# Substitutions in a Minibinder Against Ribosomal Protein bS1

A phenylalanine on a surface loop is the landmark of this binding site, an aromatic ring with hydrophobic, polar and charged neighbours. It belongs to our target, the S1 motif domain of small ribosomal subunit protein bS1 from Staphylococcus aureus.

Target sequence: NDVIEGVVVRLANFGAFVEIAPGVQGLVHISEIAHKHIGTPGEVLEPGQQVNVKILGIDEENERVSLSIK

Starting minibinder, 78 residues: SPEERAAASARAIKEHQEAAIIYIEMEAGRPLSKREVRRVMARVKRRARRKGGPHPSDEVLDEVFEEVAREVLEELAQ

The two are predicted to dock like this:
Amino acid sequence: NDVIEGVVVRLANFGAFVEIAPGVQGLVHISEIAHKHIGTPGEVLEPGQQVNVKILGIDEENERVSLSIK
Amino acid sequence: SPEERAAASARAIKEHQEAAIIYIEMEAGRPLSKREVRRVMARVKRRARRKGGPHPSDEVLDEVFEEVAREVLEELAQ
């Protein structure tokens, strides 16, 4: 019920920024990108890629959204 | 276009502040208190401005994120 489509906006060593709605981005922690161990998100993701993400948490006060691709 | 540049810089800093909180909470396995959140956000912003000036690049922001997250996680583990 909490799986939605998003688009990878940018990659960094610590994870991926994913836009899930216009102006709404969340972070996918590197450990949440794949079930296997990876060194960097670029091993399995690229900017512009459409992904399905699960919402792990939302903090509306600070507008933070935590996401998982696994 | 100075106003547009300032707004873009503020958004980039905010995005990295928010990402740092998410990352730290995931690594620590618990939510951070409001005080802890304020400390992380202030540290990210202050360091980003020192390293990158008024308009830090994404590369500087990523570096600052990694430094601050590592430092905070070490502090929480003590």

All structures and binding effects here are computed predictions, not measurements. Each design makes one substitution in the incumbent, the best binder so far.

## 1. Ile22Gln

Does Ile22Gln bring about stronger binding than the starting design has?

Prediction: No, binding weakens. In the binder's first helix, Ile22 rests against the target's Leu27, Arg64 and Ser66. The glutamine design has no reliable modelled placement, but a polar amide plausibly suits that leucine less well than hydrocarbon does.

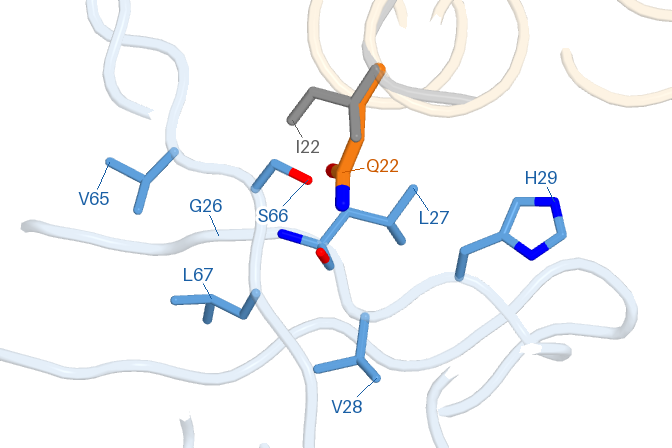
Ile22Gln overlaid on the incumbent's pose, with the old side chain gray, the new one orange and target residues, including Leu27, His29 and Ser66, blue. These views use one predicted model apiece and draw its polar contacts as dashes; the text counts only contacts that most of the models share.

## 2. Ile21Gln

What is Ile21Gln likely to do to binding?

Prediction: Likely diminish it. The binder's Ile21, also in the first helix, leans on target Arg64. Glutamine's contacts are uncertain, though it may cover the arginine's nonpolar stem less effectively.

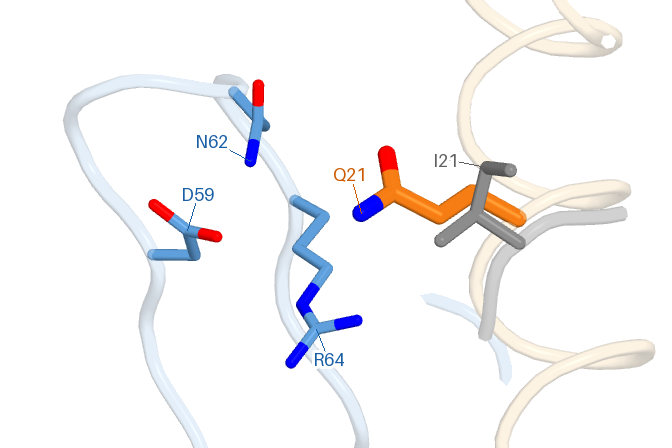
Ile21Gln with target Asp59, Asn62 and Arg64.

## 3. Asp58Ser

True or false: Asp58Ser would boost affinity for the target?

Prediction: False; affinity stays about level. In the binder's third helix, Asp58 lies against target Arg10, which serine only grazes. That contact appears to contribute little, and the incumbent stays.

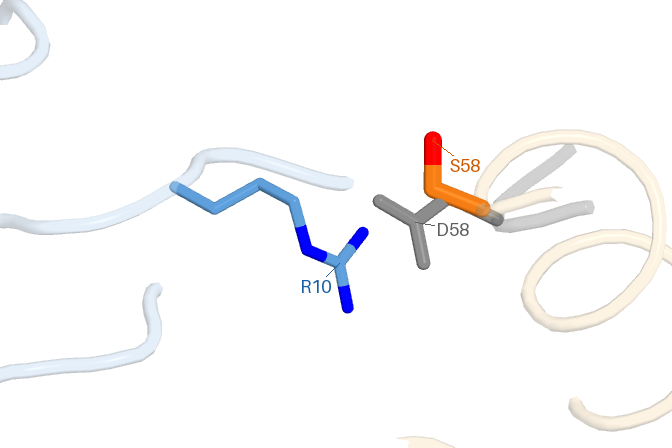
Asp58Ser beside target Arg10.

## 4. Ile22Val

With Ile22Val, does the binder become less sticky toward the target?

Prediction: Yes, less sticky. Valine keeps isoleucine's branching but is one carbon smaller, and the design finds no dependable pose. Since glutamine also loses here, the target's Leu27, Arg64 and Ser66 seem to require both nonpolar character and reach.

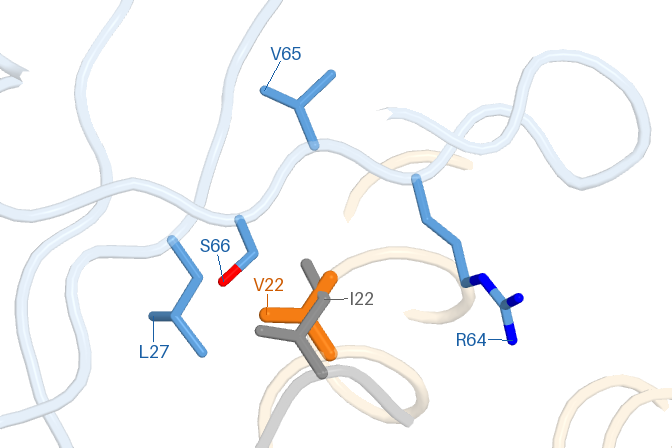
Ile22Val among target Leu27, Arg64, Val65 and Ser66.

## 5. Ile21Glu

Would you expect Ile21Glu to help the binder engage the target?

Prediction: No, it should hinder engagement. Glutamate could in principle pair with target Arg64, but no trustworthy pose supports that idea. Both polar replacements fare worse, suggesting that isoleucine's hydrophobic contact with the arginine is what counts.

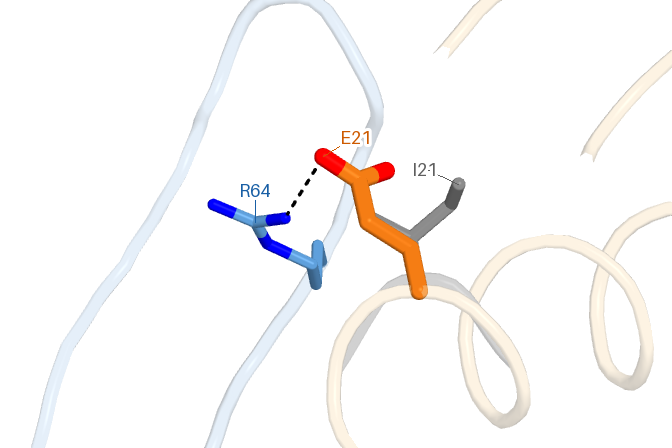
Ile21Glu beside target Arg64.

## 6. Asp62His

Does the Asp62His design bind more tightly or more loosely than the incumbent?

Prediction: More loosely. From the binder's third helix, Asp62 forms a salt bridge with target Arg10 and touches target Phe14. Histidine's placement is unresolved, but losing the negative charge is a likely cost.

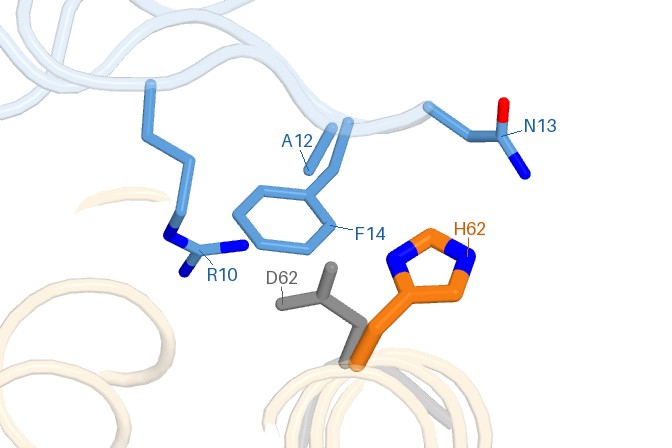
Asp62His overlaid on the incumbent's pose, with target Arg10, Asn13 and Phe14.

## 7. Phe65Tyr

Does Phe65Tyr produce stronger binding than the incumbent's?

Prediction: No, binding weakens. The binder's Phe65, in the third helix, meets target Phe14. The tyrosine design cannot be positioned with confidence; its added hydroxyl may bring unwelcome bulk or polarity to this hydrophobic contact.

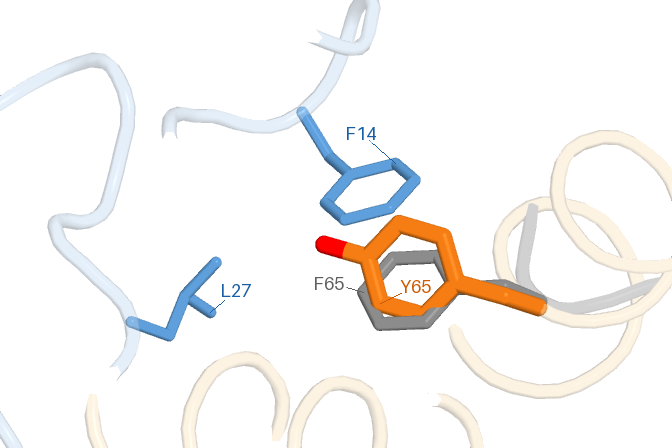
Phe65Tyr overlaid on the incumbent's pose, with target Phe14 and Leu27.

## 8. Glu66Asn

What is Glu66Asn likely to do to binding?

Prediction: Likely reduce it. Glu66 reaches from the binder's third helix to hydrogen-bond with target Asn13 and lie against target Phe14. The shorter, neutral asparagine may not span that gap, although its contacts remain unknown.

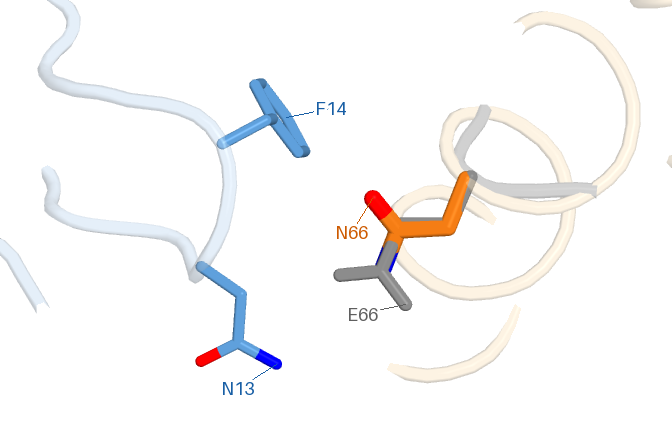
Glu66Asn overlaid on the incumbent's pose, with target Asn13 and Phe14.

## 9. Met26Gly

True or false: Met26Gly would raise affinity?

Prediction: False; affinity goes down, and the starting design remains the incumbent. Met26, in the binder's first helix, rests on target His29. No convincing pose emerges with glycine, which has no side chain to offer the histidine and may also loosen the helix.

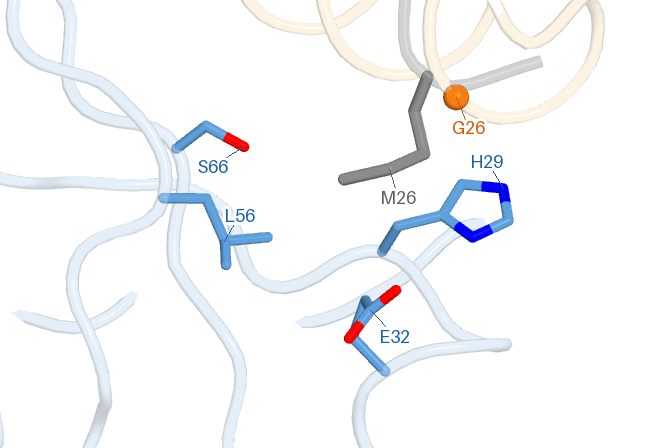
Met26Gly with target His29, Glu32, Leu56 and Ser66.

## 10. Glu18Asn

With Glu18Asn, does the binder become less sticky?

Prediction: No, it becomes far stickier, and this design is the new incumbent. In the binder's first helix, Glu18 touches target Arg64 but puts its negative charge near target Glu63. Asparagine keeps the Arg64 contact and forms hydrogen bonds to that arginine and to the backbone of target Asn62 and Glu63.

Nearby, binder Lys14 gives up its salt bridge with Glu63 and settles against Asn62. Relief of repulsion, together with the new hydrogen bonds, probably outweighs that lost bridge.

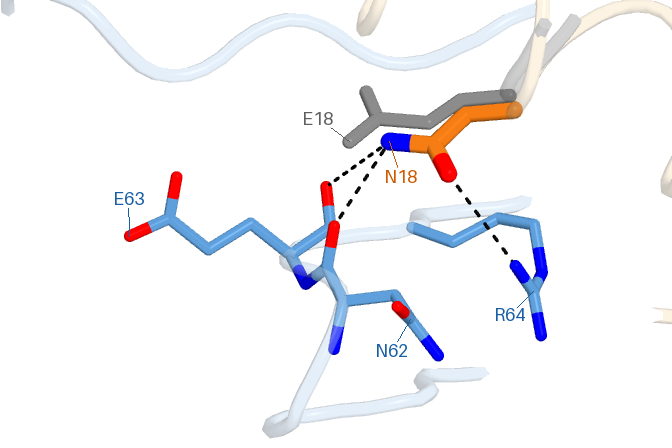
Glu18Asn with target Asn62, Glu63 and Arg64.

## 11. Glu15Ser

Would you expect Glu15Ser to help engagement?

Prediction: No, engagement seems unaffected. At this position in the binder's first helix, glutamate and serine alike only brush target Phe17 and Gln25, so little appears to be at stake. The incumbent keeps its glutamate.

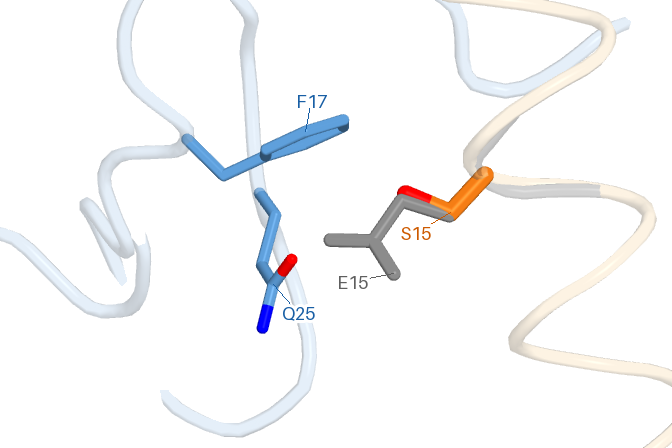
Glu15Ser near target Phe17 and Gln25.

## 12. Phe65Val

Does the Phe65Val design bind more tightly or more loosely than the incumbent?

Prediction: Far more tightly, so Val65 is carried forward with Asn18. Valine still contacts target Phe14, and the interface shifts elsewhere. Binder Ala19 leaves target Leu27 and gains Phe14, binder Lys14 hydrogen-bonds to target Asn62, and binder Glu27 now presses against target His29.

A compact hydrophobic residue may let the helices seat better around Phe14, which would also fit the loss with the larger tyrosine.

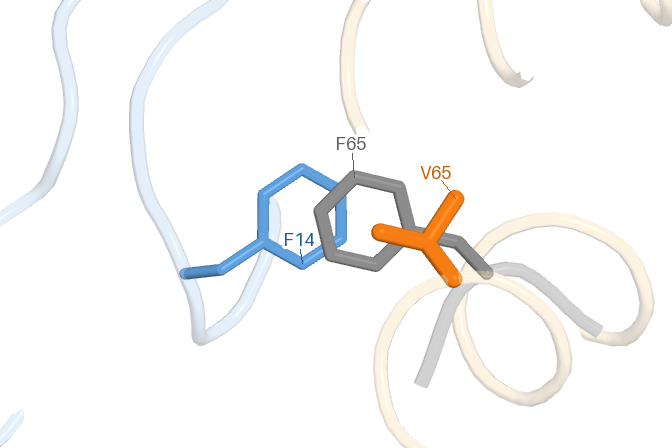
Phe65Val beside target Phe14.

## 13. Pro54Glu

Does Pro54Glu bring about stronger binding?

Prediction: No; binding roughly matches that of the incumbent, which stays. Position 54 lies in a binder loop, where neither proline nor glutamate makes lasting contact with the target.

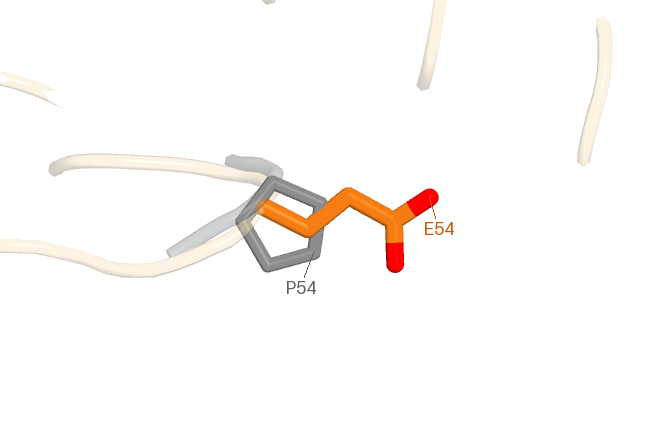
Pro54Glu, with no target residue close enough to draw.

## 14. Met26Asn

What is Met26Asn likely to do to binding?

Prediction: Likely very little, so methionine stays. In the incumbent, Met26 touches target His29 and Glu32. Asparagine loses Glu32 but remains against His29, hydrogen-bonding to it and to target Ser31. These polar contacts seem to repay what is lost, as glycine could not in the earlier background.

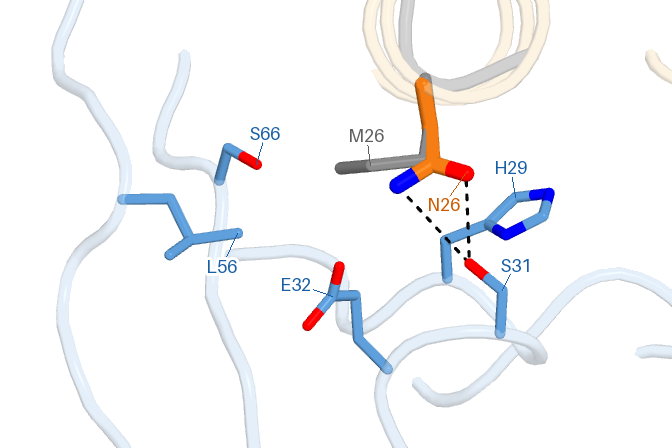
Met26Asn with target residues including His29, Ser31 and Glu32.

## 15. Ala19Val

True or false: Ala19Val would boost affinity?

Prediction: False; affinity falls sharply, and alanine stays. In the binder's first helix, Ala19 nestles against target Phe14 and Phe17. Valine touches both and adds target Leu27, but binder His16 loses its contact with Phe17. The extra bulk may wedge the helix out of a close fit, so a new contact need not be a gain.

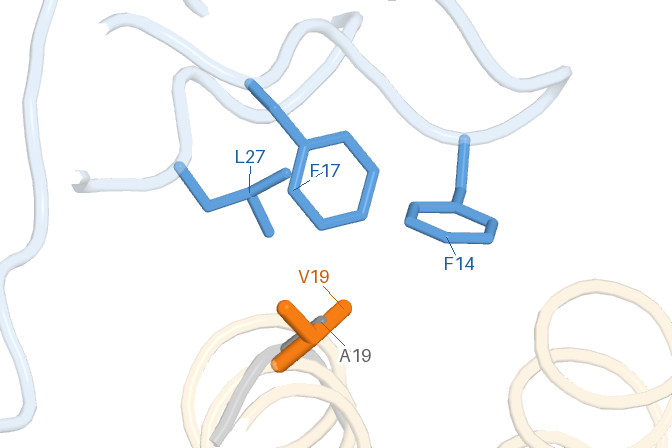
Ala19Val among target Phe14, Phe17 and Leu27.

## 16. Tyr23Val

With Tyr23Val, does the binder become less sticky?

Prediction: No, it becomes stickier, and this design takes over as incumbent. From the binder's first helix, both tyrosine and valine contact target Phe14 and His29. The unchanged partners do not explain the gain, though a smaller side chain may fit them more easily.

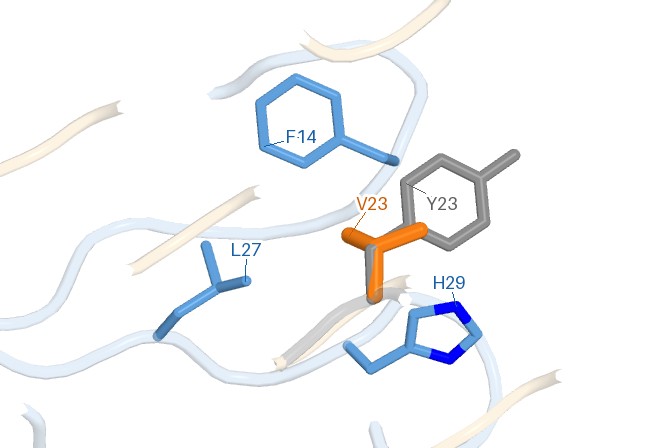
Tyr23Val with target Phe14, Leu27 and His29.

## What the target wants

The best design combines Glu18Asn, Tyr23Val and Phe65Val, and is predicted to bind far better than the start, with a confidently modelled interface.

Final sequence: SPEERAAASARAIKEHQNAAIIVIEMEAGRPLSKREVRRVMARVKRRARRKGGPHPSDEVLDEVVEEVAREVLEELAQ

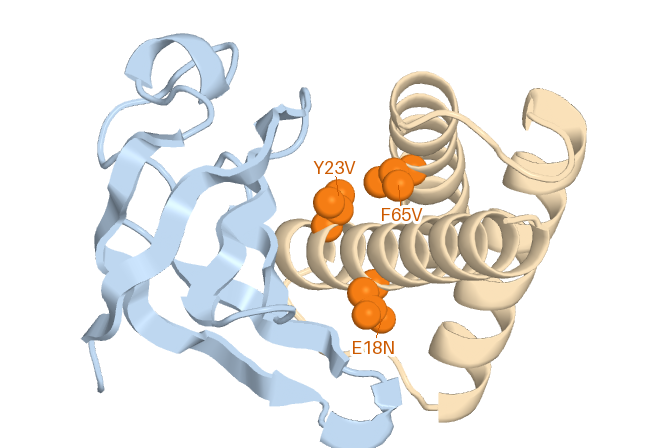
The final complex, with the target pale blue, the binder pale orange and the side chains that differ from the start as orange spheres.

Around the target's Phe14, the predictions favor compact nonpolar side chains on the binder: valine at 23 and 65, and alanine at 19. Toward the target's Arg64 they favor isoleucine at 21 and 22, the latter also reaching target Leu27.

Among polar contacts, they favor a neutral hydrogen-bonding asparagine at binder position 18, facing target Asn62, Glu63 and Arg64. They also favor keeping binder Asp62 paired with target Arg10, and binder Glu66 with target Asn13. Binder position 26 accepts methionine or asparagine against target His29, while 15, 54 and 58 are indifferent to the substitutions tried.

The predictions argue against a negative charge at binder position 18, polar replacements at 21 or 22, shortening 22, glycine at 26, and giving up the acids at 62 and 66. They also disfavor bulk near the target's Phe14, whether aromatic rings at binder positions 23 and 65 or even a valine at 19.